Shaping a nanobody against a MarR family regulator

The target is a MarR family transcriptional regulator, or possibly one domain of it: MTDLKNFPEKFLTSHSDGPQSGRQGWQAIKNSAVQQAAMEAFFFGYQAFTAKPDEMLAKRGLSRVHHRILFFIAKYPGLNMTELLRYLGVSKQALNTPLRQLMEMNLVLSEAAPDDKRKRLLGFTPEGAKLEQALRREQARLLQRVFGEMDEEAVQGWLEVNRALARSRQERA

The starting binder is a nanobody: QVQLQESGGGLVQAGGSLRLSCAVSGITVGEYWMYWYRQAPGKQRELVAIIIPDGSTNYADSAKGRFTISRDNTKNTVYLQMDNLKPEDTAVYYCNARGSGSSYWGQGTQVTVSS

Computed backbone of the complex, before any changes:
């Protein structure tokens, strides 16, 4: 059952040789092998987290960028184009085609804001909301399975590390 | 203070009709994206119908041809006309208003369709 893997087999064991190398406080943090293991874990963990949603979207001719658009529309009521561009970190040109595709498929609606016609407000159609909910449910199922096998401290640590990374990006401004 | 109050739910036989109302205060319905959602026991909440400020509407496939969303700006009220009701339409129906940076919900009204 594990003959076909989406990542190198030794990734699972590269730093699980047990505590013989040990962690020595601050020096373990500076260890390049530990840092590379963290980089790989983040990369392969993210691939796993998006795998099922990517598969579901591919059946509709859609990709991960469409998922990101749907996610932010769901997360932020009354999202406008300026906010969407800022959250995604992409140019208007890079966003225009994926967004048009979603509108042509009757998944997303756009309307000029009543108080400022230069703003475009975004929202779901019922079919768009249904698709976003299905994608989010699959990611929640994965999290439930994985977190259910973890100590609470490991899940809390993962949350805190990712929050710290997000704060670090915000503080560069 | 924004308040959304649904009414018009009840018990109805299959094939029957109901008209739900969402009376709104504190915001102008014509300026907001107005939604009807429903949630059946043990199921996820689903979006049924939307009317947006320009008057455009959209419906879930399960509702098309049977449900009609409308609004009356004079009464600041949004409606959901439900015709040819089926047992599968049994749910709590919620009104939702979304604007820039805001989202408001009613408490819901029960619709029960008996066979």
């Amino acid at each position: 059952m594990t003959d076909l893997k989406n990542f190198p087999e030794k990734f699972l064991t590269s730093h699980s040789d047990g505590p013989q190398s040990g962690r020595q406080g601050w020096q373990a943090i500076k260890n390049s092998a530990v840092q590379q293991a963290a980089m790989e874990a983040f990369f392969f963990g993210y691939q796993a987290f998006t795998a099922k949603p990517d598969e579901m979207l591919a059946k509709r001719g859609l990709s991960r960028v469409h998922h990101r658009i749907l996610f932010f529309i769901a997360k932020y009521p009354g999202l406008n184009m300026t906010e969407l561009l800022r959250y995604l970190g992409v140019s208007k040109q890079a966003l225009n085609t994926p967004l048009r595709q979603l509108m042509e498929m009757n998944l997303v609606l756009s309307e000029a804001a009543p108080d400022d016609k230069r703003k475009r407000l975004l929202g779901f159609t019922p079919e768009g909301a249904k698709l976003e909910q299905a994608l989010r449910r699959e990611q929640a199922r994965l999290l439930q399975r994985v977190f259910g096998e973890m100590d609470e401290e490991a899940v809390q640590g993962w949350l805190e590390v990712n929050r710290a990374l997000a704060r670090s990006r915000q503080e560069r401004a | 203070q924004v308040q959304l109050q649904e009414s018009g739910g009840g018990l109805v036989q299959a094939g029957g009709s109901l008209r739900l109302s969402c009376a709104v205060s504190g915001i102008t319905v014509g300026e907001y994206w107005m939604y009807w959602y429903r949630q059946a026991p043990g199921k996820q909440r689903e979006l049924v119908a939307i009317i947006i400020p320009d008057g455009s509407t959209n419906y879930a496939d399960s509702a098309k041809g049977r449900f009609t969303i409308s609004r009356d700006n004079t009464k600041n009220t949004v409606y959901l006309q439900m015709d040819n009701l089926k047992p599968e339409d049994t749910a709590v129906y919620y009104c939702n208003a979304r604007g820039s940076g805001s989202s408001y919900w009613g408490q819901g009204t029960q619709v029960t369709v008996s066979s």

The target site centres on strands comprising Leu109 to Glu111 and Leu121 to Phe124. Around them lie loops bearing Pro77, Gly78, Asn80, Pro114, Asp115 and Lys119, and helices bearing Glu83, Pro126, Gln133 and Arg137. It offers nonpolar surface, backbone groups and both kinds of charge.

Numbering is sequential along each chain, with no antibody scheme. Every swap is in the binder's CDRs, its recognition loops, and each variant is built on the best design so far, called the current lead. All structures and binding effects here are computed estimates that experiments would need to confirm.

The first variant makes two swaps, Tyr59Phe in CDR2 and Ser103Pro in CDR3. The predicted outcome for binding is essentially no change. One removes a hydroxyl and the other restricts the backbone, but neither this variant nor the start has a reliable placement on the target. The start remains the current lead.

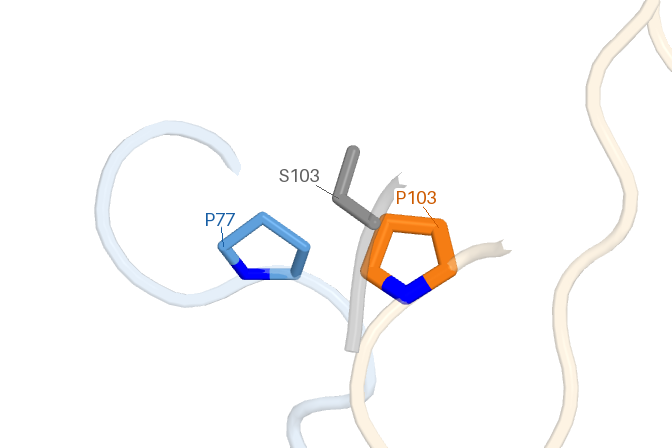
Binder swap Ser103Pro is shown with target Pro77, with the old side chain gray, the new one orange and target residues blue. Throughout, dashed lines are the polar contacts of just the one model drawn; only those that persist from model to model count as bonds in the text.

Against the current lead, the variant with Ile52Thr in CDR2 and Gly99Trp in CDR3 loses on predicted affinity. Position 52 turns polar and position 99 bulky, but the placement stays uncertain, so contacts cannot explain the loss.

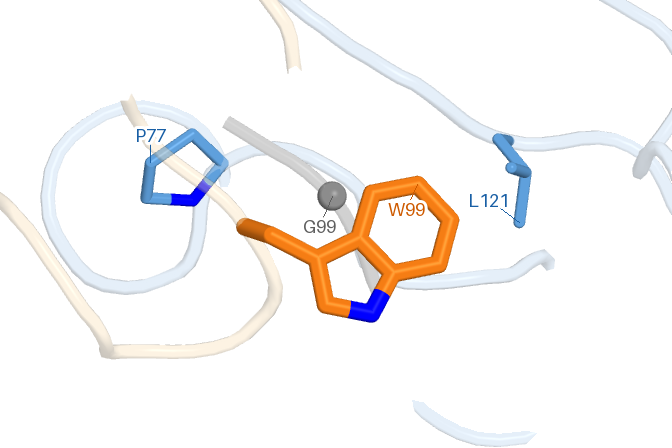
Gly99Trp is shown with target Pro77 and Leu121.

In the presence of Trp33Arg in CDR1, Pro53Leu in CDR2 and Ser100Asp in CDR3, modelled binding appears diminished. Two charges arrive and an aromatic ring goes, again without a dependable complex to interpret.

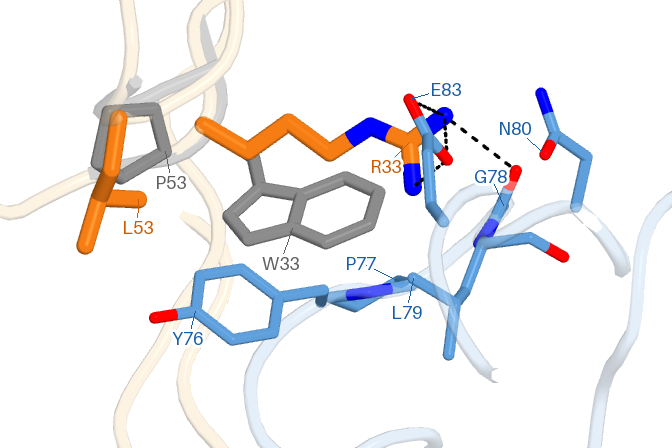
Trp33Arg and Pro53Leu are shown with target Tyr76 to Asn80 and Glu83, the old binder laid onto the new pose.

In silico, Ile52Phe, Pro53Leu and Gly99Asp should lower affinity for the target. CDR2 gains nonpolar bulk and CDR3 an acid, yet no clear binding mode emerges. The start is still the current lead.

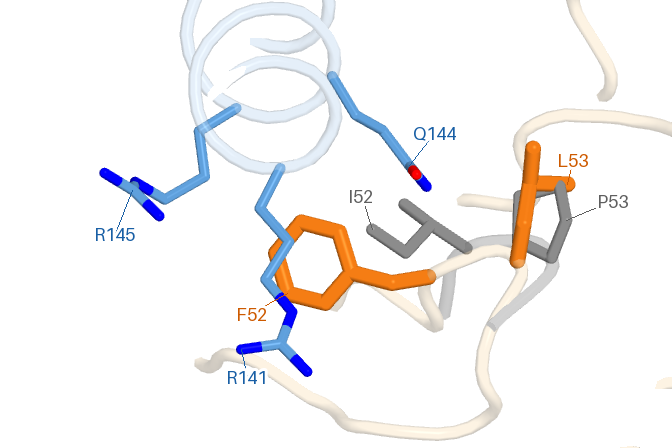
Ile52Phe and Pro53Leu are shown with target Arg141, Gln144 and Arg145, the old binder laid onto the new pose.

With Glu31Lys in CDR1, Ile52Leu and Ser100Asp in place, the target is predicted to be engaged far better than by the current lead. A definite binding mode now appears. The binder's Lys31 rests on target Pro114 and its Leu52 on target Glu111, while its Asp100 has no lasting partner. Reversing the charge at position 31 plausibly suits a patch holding the target's acidic Glu111 and Asp115, though no swap can be credited alone. This becomes the current lead, and all three swaps carry forward.

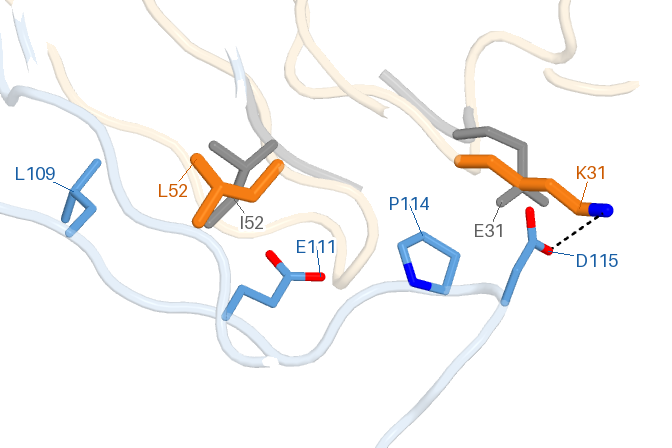
Ile52Leu and Glu31Lys are shown with target Leu109, Glu111, Pro114 and Asp115.

The variant with Ser56Arg in CDR2 and Gly99Asn shows essentially unchanged predicted binding. Arg56 hydrogen bonds to the backbone of target Ser110, where serine had no regular contact. Asn99 brushes target Pro77 and Leu121 as well as the Gly78 that glycine grazed. The binder's Asp61 also meets target Glu127, but its Asp100 nears the like-charged target Glu83, which may offset the gains. Neither swap is kept.

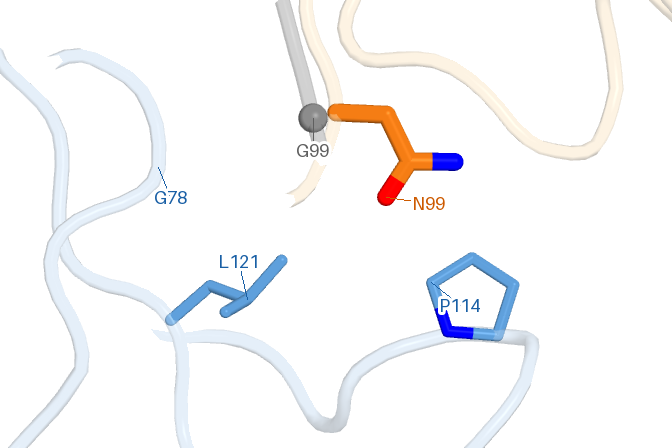
Gly99Asn is shown with target Gly78, Pro114 and Leu121.

Two swaps are made in CDR1, Lys31Leu and Trp33Met. The predicted outcome is a steep decline in binding. In the current lead, Lys31 lies on target Pro114, and Trp33 covers target Leu109, Leu121, Leu122 and Gly123. The variant has no reliable placement. A flexible methionine probably cannot replace a broad, flat ring on these strands, and leucine gives up the positive charge.

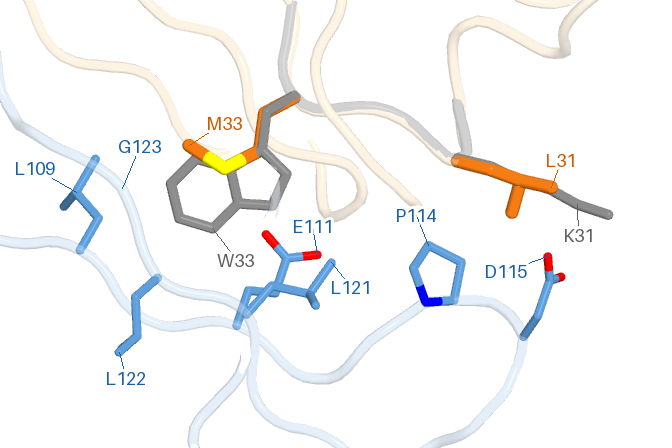
Trp33Met and Lys31Leu are shown with target Leu109, Glu111, Pro114, Asp115 and Leu121 to Gly123, the variant laid onto the earlier pose.

Against the current lead, the Trp33Tyr and Leu52Asn variant loses heavily on predicted affinity. The binding mode dissolves, taking with it tryptophan's cover of the strands and leucine's contact with target Glu111. Tyrosine is aromatic but smaller, and asparagine is polar, so either may weaken the packing.

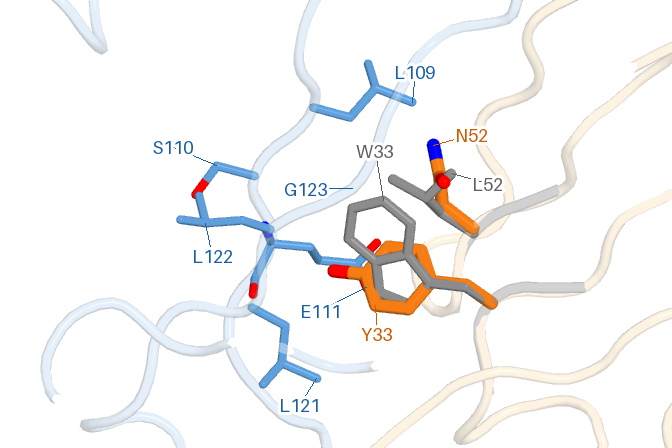
Trp33Tyr and Leu52Asn are shown with target Leu109 to Glu111 and Leu121 to Gly123, the variant laid onto the earlier pose.

In the presence of Gly101Ser and Ser102Asn in CDR3, modelled binding appears diminished. Both old residues graze target Pro77; Ser101 also reaches target Gly78, while Asn102 loses touch. Although the binder's Asp61 picks up target Glu127, its Pro53 leaves target Pro114 and its Ser103 leaves target Pro77. Added bulk may be nudging the binder off these prolines.

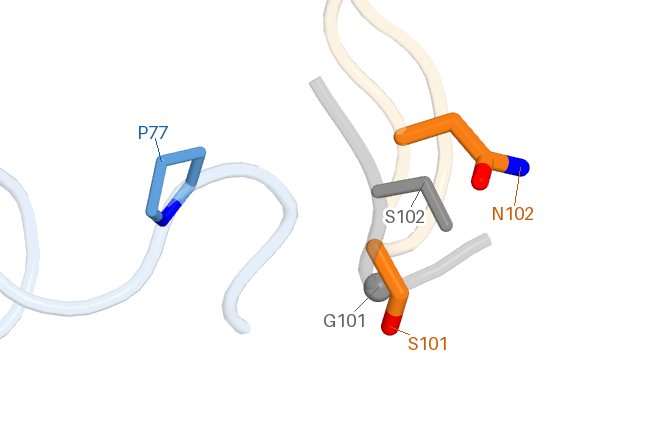
Gly101Ser and Ser102Asn are shown with target Pro77.

In silico, Gly99Phe and Gly101Asn should sharply lower affinity. The glycines only skim target Gly78 and Pro77, respectively. Phe99 now lies against target Pro114, Asn101 brushes target Pro77 to Leu79 and Glu83, and the binder's Asp61 again meets target Glu127. These added contacts do not explain the loss; perhaps CDR3 needs the compactness or backbone freedom it has given up.

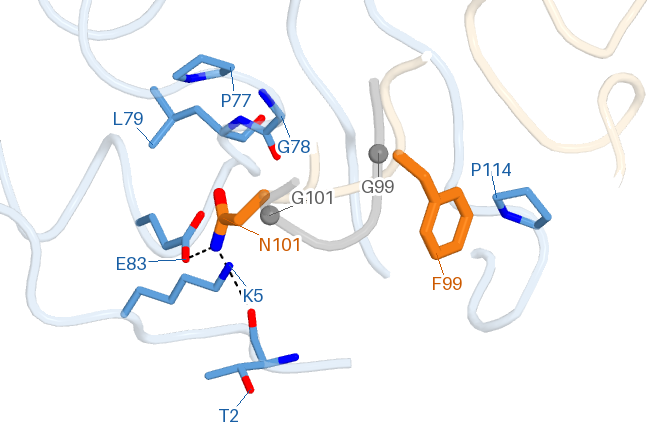
Gly101Asn and Gly99Phe are shown with target Pro77 to Leu79, Glu83 and Pro114.

With Leu52Val and Tyr59Leu in place, the target is predicted to be engaged worse than by the current lead. Position 52 still sits against target Glu111, and position 59 still grazes target Pro126. Both side chains shrink, which might loosen the fit, but the contacts reveal no cause.

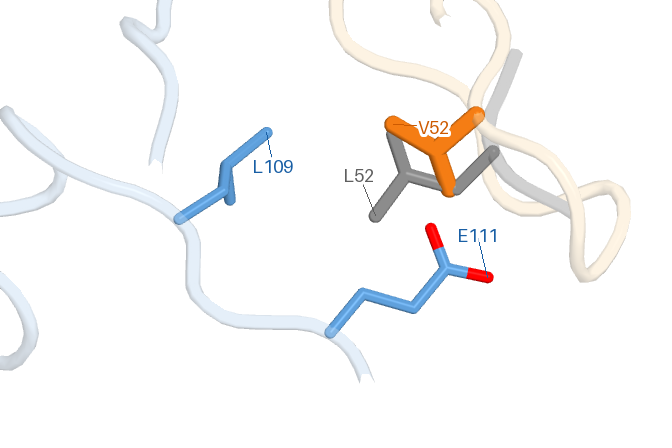
Leu52Val is shown with target Leu109 and Glu111.

The variant with Lys31Ile, Tyr59Trp and, in CDR3, Arg98Ser shows far poorer predicted binding. Lysine's contact with target Pro114 and the light touches of tyrosine on target Pro126 and arginine on target Pro77 give way to an uncertain placement. Removing two positive charges may be costly at a site with several acids.

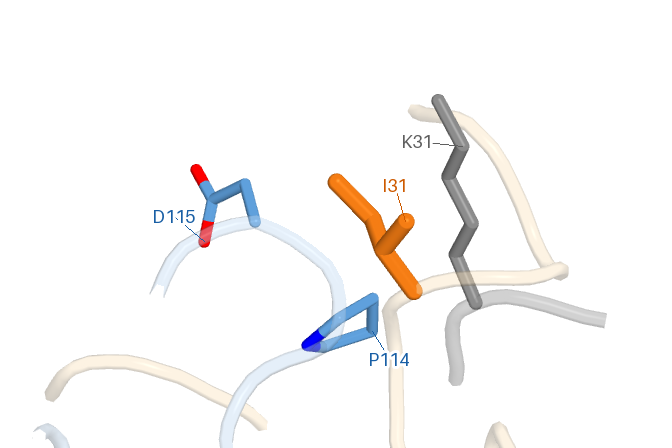
Lys31Ile is shown with target Pro114 and Asp115.

Two swaps are made in CDR3, Gly99Tyr and Ser103Lys. The predicted outcome is a large decline in binding. Before, Gly99 skims target Gly78 and Ser103 rests on target Pro77; afterwards, no placement is dependable. Crowding is a plausible cause, since tryptophan and phenylalanine at position 99 also accompany losses.

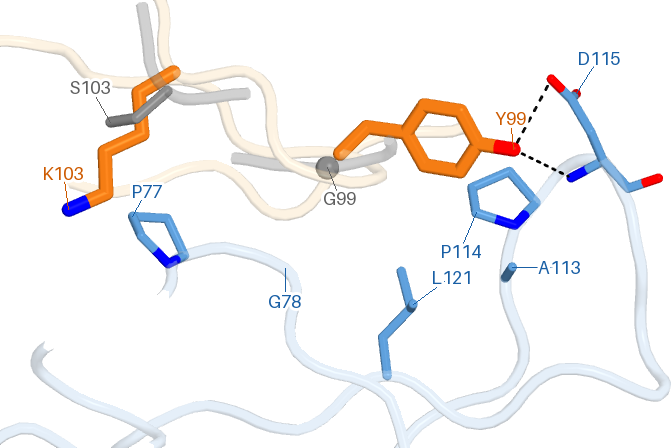
Gly99Tyr and Ser103Lys are shown with target Pro77, Gly78, Ala113 to Asp115 and Leu121.

Against the current lead, the Pro53Thr and Gly99Asn variant wins on predicted affinity. Proline only packs against target Glu111 and Pro114. Threonine keeps that packing and hydrogen bonds to Glu111 through both backbone and side chain, as proline cannot. Asn99 adds a light touch on target Leu121. The binder's Trp33 also gains a hydrogen bond to target Glu111, although its Leu52 and Asp54 stop packing there and its Asp100 approaches target Glu83. Since Gly99Asn earlier featured in a tie, threonine is the likelier contributor, but it is never tested alone. Both swaps enter the new current lead.

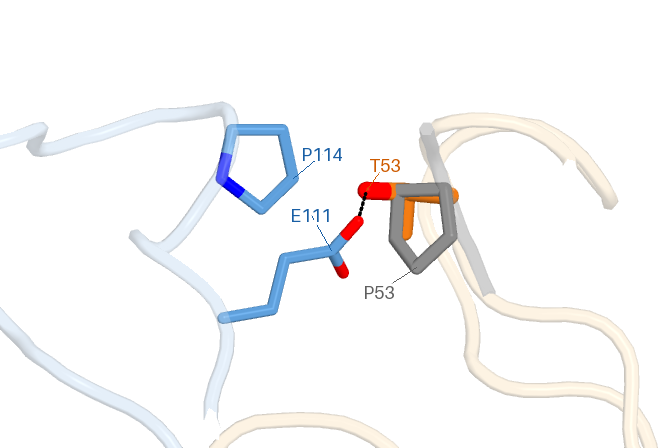
Pro53Thr is shown with target Glu111 and Pro114.

In the presence of Asp54Ser and Ser56Arg in CDR2, modelled binding appears enhanced. Asp54 makes a backbone hydrogen bond to target Glu111 but puts one negative charge beside another. Serine keeps that bond, removes the charge and adds a hydrogen bond of its own. Arg56 again reaches the backbone of target Ser110, which Ser56 does not. The binder's Lys31 now packs against target Pro114 and Asp115, and its Leu52 regains target Glu111 as Thr53 loses its packing there. Relief of repulsion probably matters, though the swaps are not separated. Both are kept, making this the current lead.

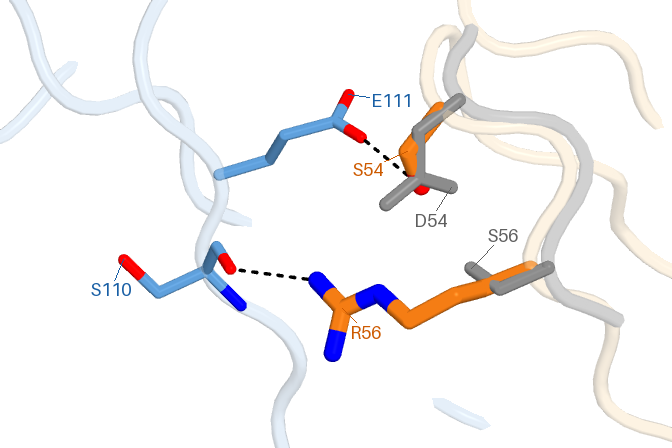
Asp54Ser and Ser56Arg are shown with target Ser110 and Glu111.

In silico, Trp33Ile, Ile50Trp in CDR2 and Arg98Leu should greatly lower affinity. In the current lead, Trp33 spans both target strands and bonds to target Glu111, Ile50 grazes target Leu109 and Phe124, and Arg98 lies on target Pro77. The variant cannot be placed reliably, suggesting that a tryptophan at position 50 does not make up for what is removed.

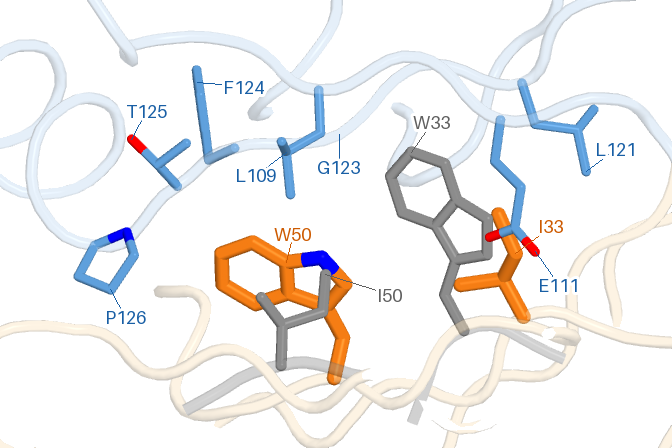
Trp33Ile and Ile50Trp are shown with target Leu109, Glu111, Leu121 and Gly123 to Pro126.

With Trp33Phe, Tyr35Asn in CDR1 and Ser54Lys in place, the target is predicted to be engaged far worse than by the current lead. Phe33 retains target Glu111, Leu121 and Gly123 but misses Leu109, Ser110 and Leu122, and it lacks tryptophan's hydrogen-bonding ring NH. Asn35 loses tyrosine's light touch on target Gly123. Lys54 keeps the backbone bond to target Glu111, but merely packs where serine's hydroxyl bonded. An opposite charge is thus no guarantee of a salt bridge.

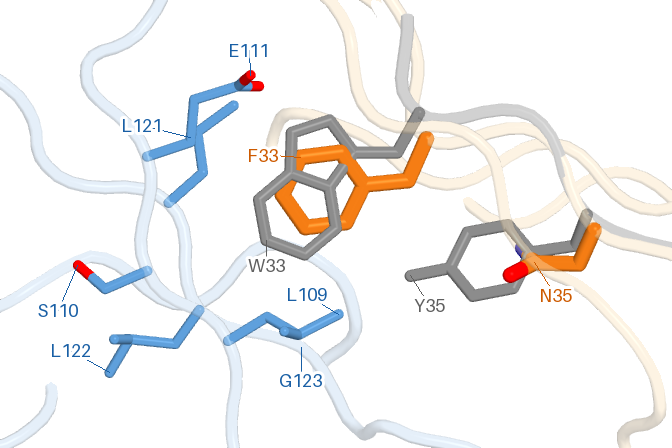
Trp33Phe and Tyr35Asn are shown with target Leu109 to Glu111 and Leu121 to Gly123.

The best design overall carries Glu31Lys, Ile52Leu, Pro53Thr, Asp54Ser, Ser56Arg, Gly99Asn and Ser100Asp. It is predicted to bind far better than the start, with moderate confidence in its interface: QVQLQESGGGLVQAGGSLRLSCAVSGITVGKYWMYWYRQAPGKQRELVAIILTSGRTNYADSAKGRFTISRDNTKNTVYLQMDNLKPEDTAVYYCNARNDGSSYWGQGTQVTVSS

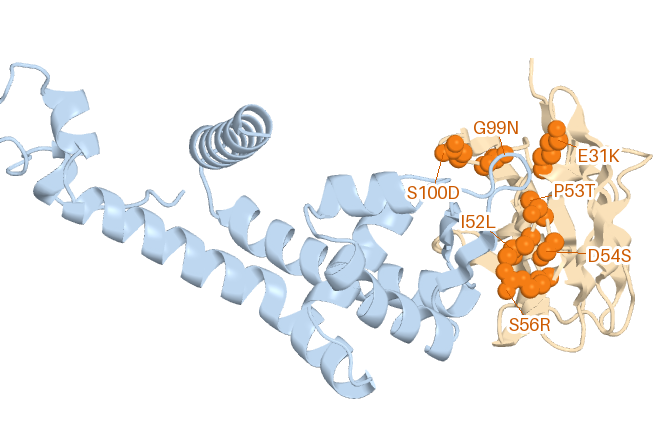
The whole final complex has the target pale blue, the binder pale orange and the side chains that differ from the start as orange spheres.

The predictions favor an interface built around target Glu111 and the neighbouring strands. Binder Trp33 supplies a broad ring and a hydrogen bond, with Leu52 packing alongside. Small hydroxyl side chains at binder positions 53 and 54 bond to Glu111, while binder Arg56 reaches the backbone of target Ser110. Salt bridges pair binder Lys31 with target Asp115 and binder Asp100 with target Lys119, although that aspartate stays near target Glu83. Binder Arg98 rests on target Pro77, and Gly101 bonds backbone to backbone with target Gly78. Further support comes from binder Asn58, Leu47 and Ala60 around target Pro126, and from framework Gln44 and Arg45 on target Arg137 and Gln133.

The predictions disfavor replacing binder Trp33, Lys31 or Leu52, leaving an acid at position 54, putting an aromatic ring at 99, or enlarging Gly101. Because the swaps always come in groups, each preference is an inference from combined changes.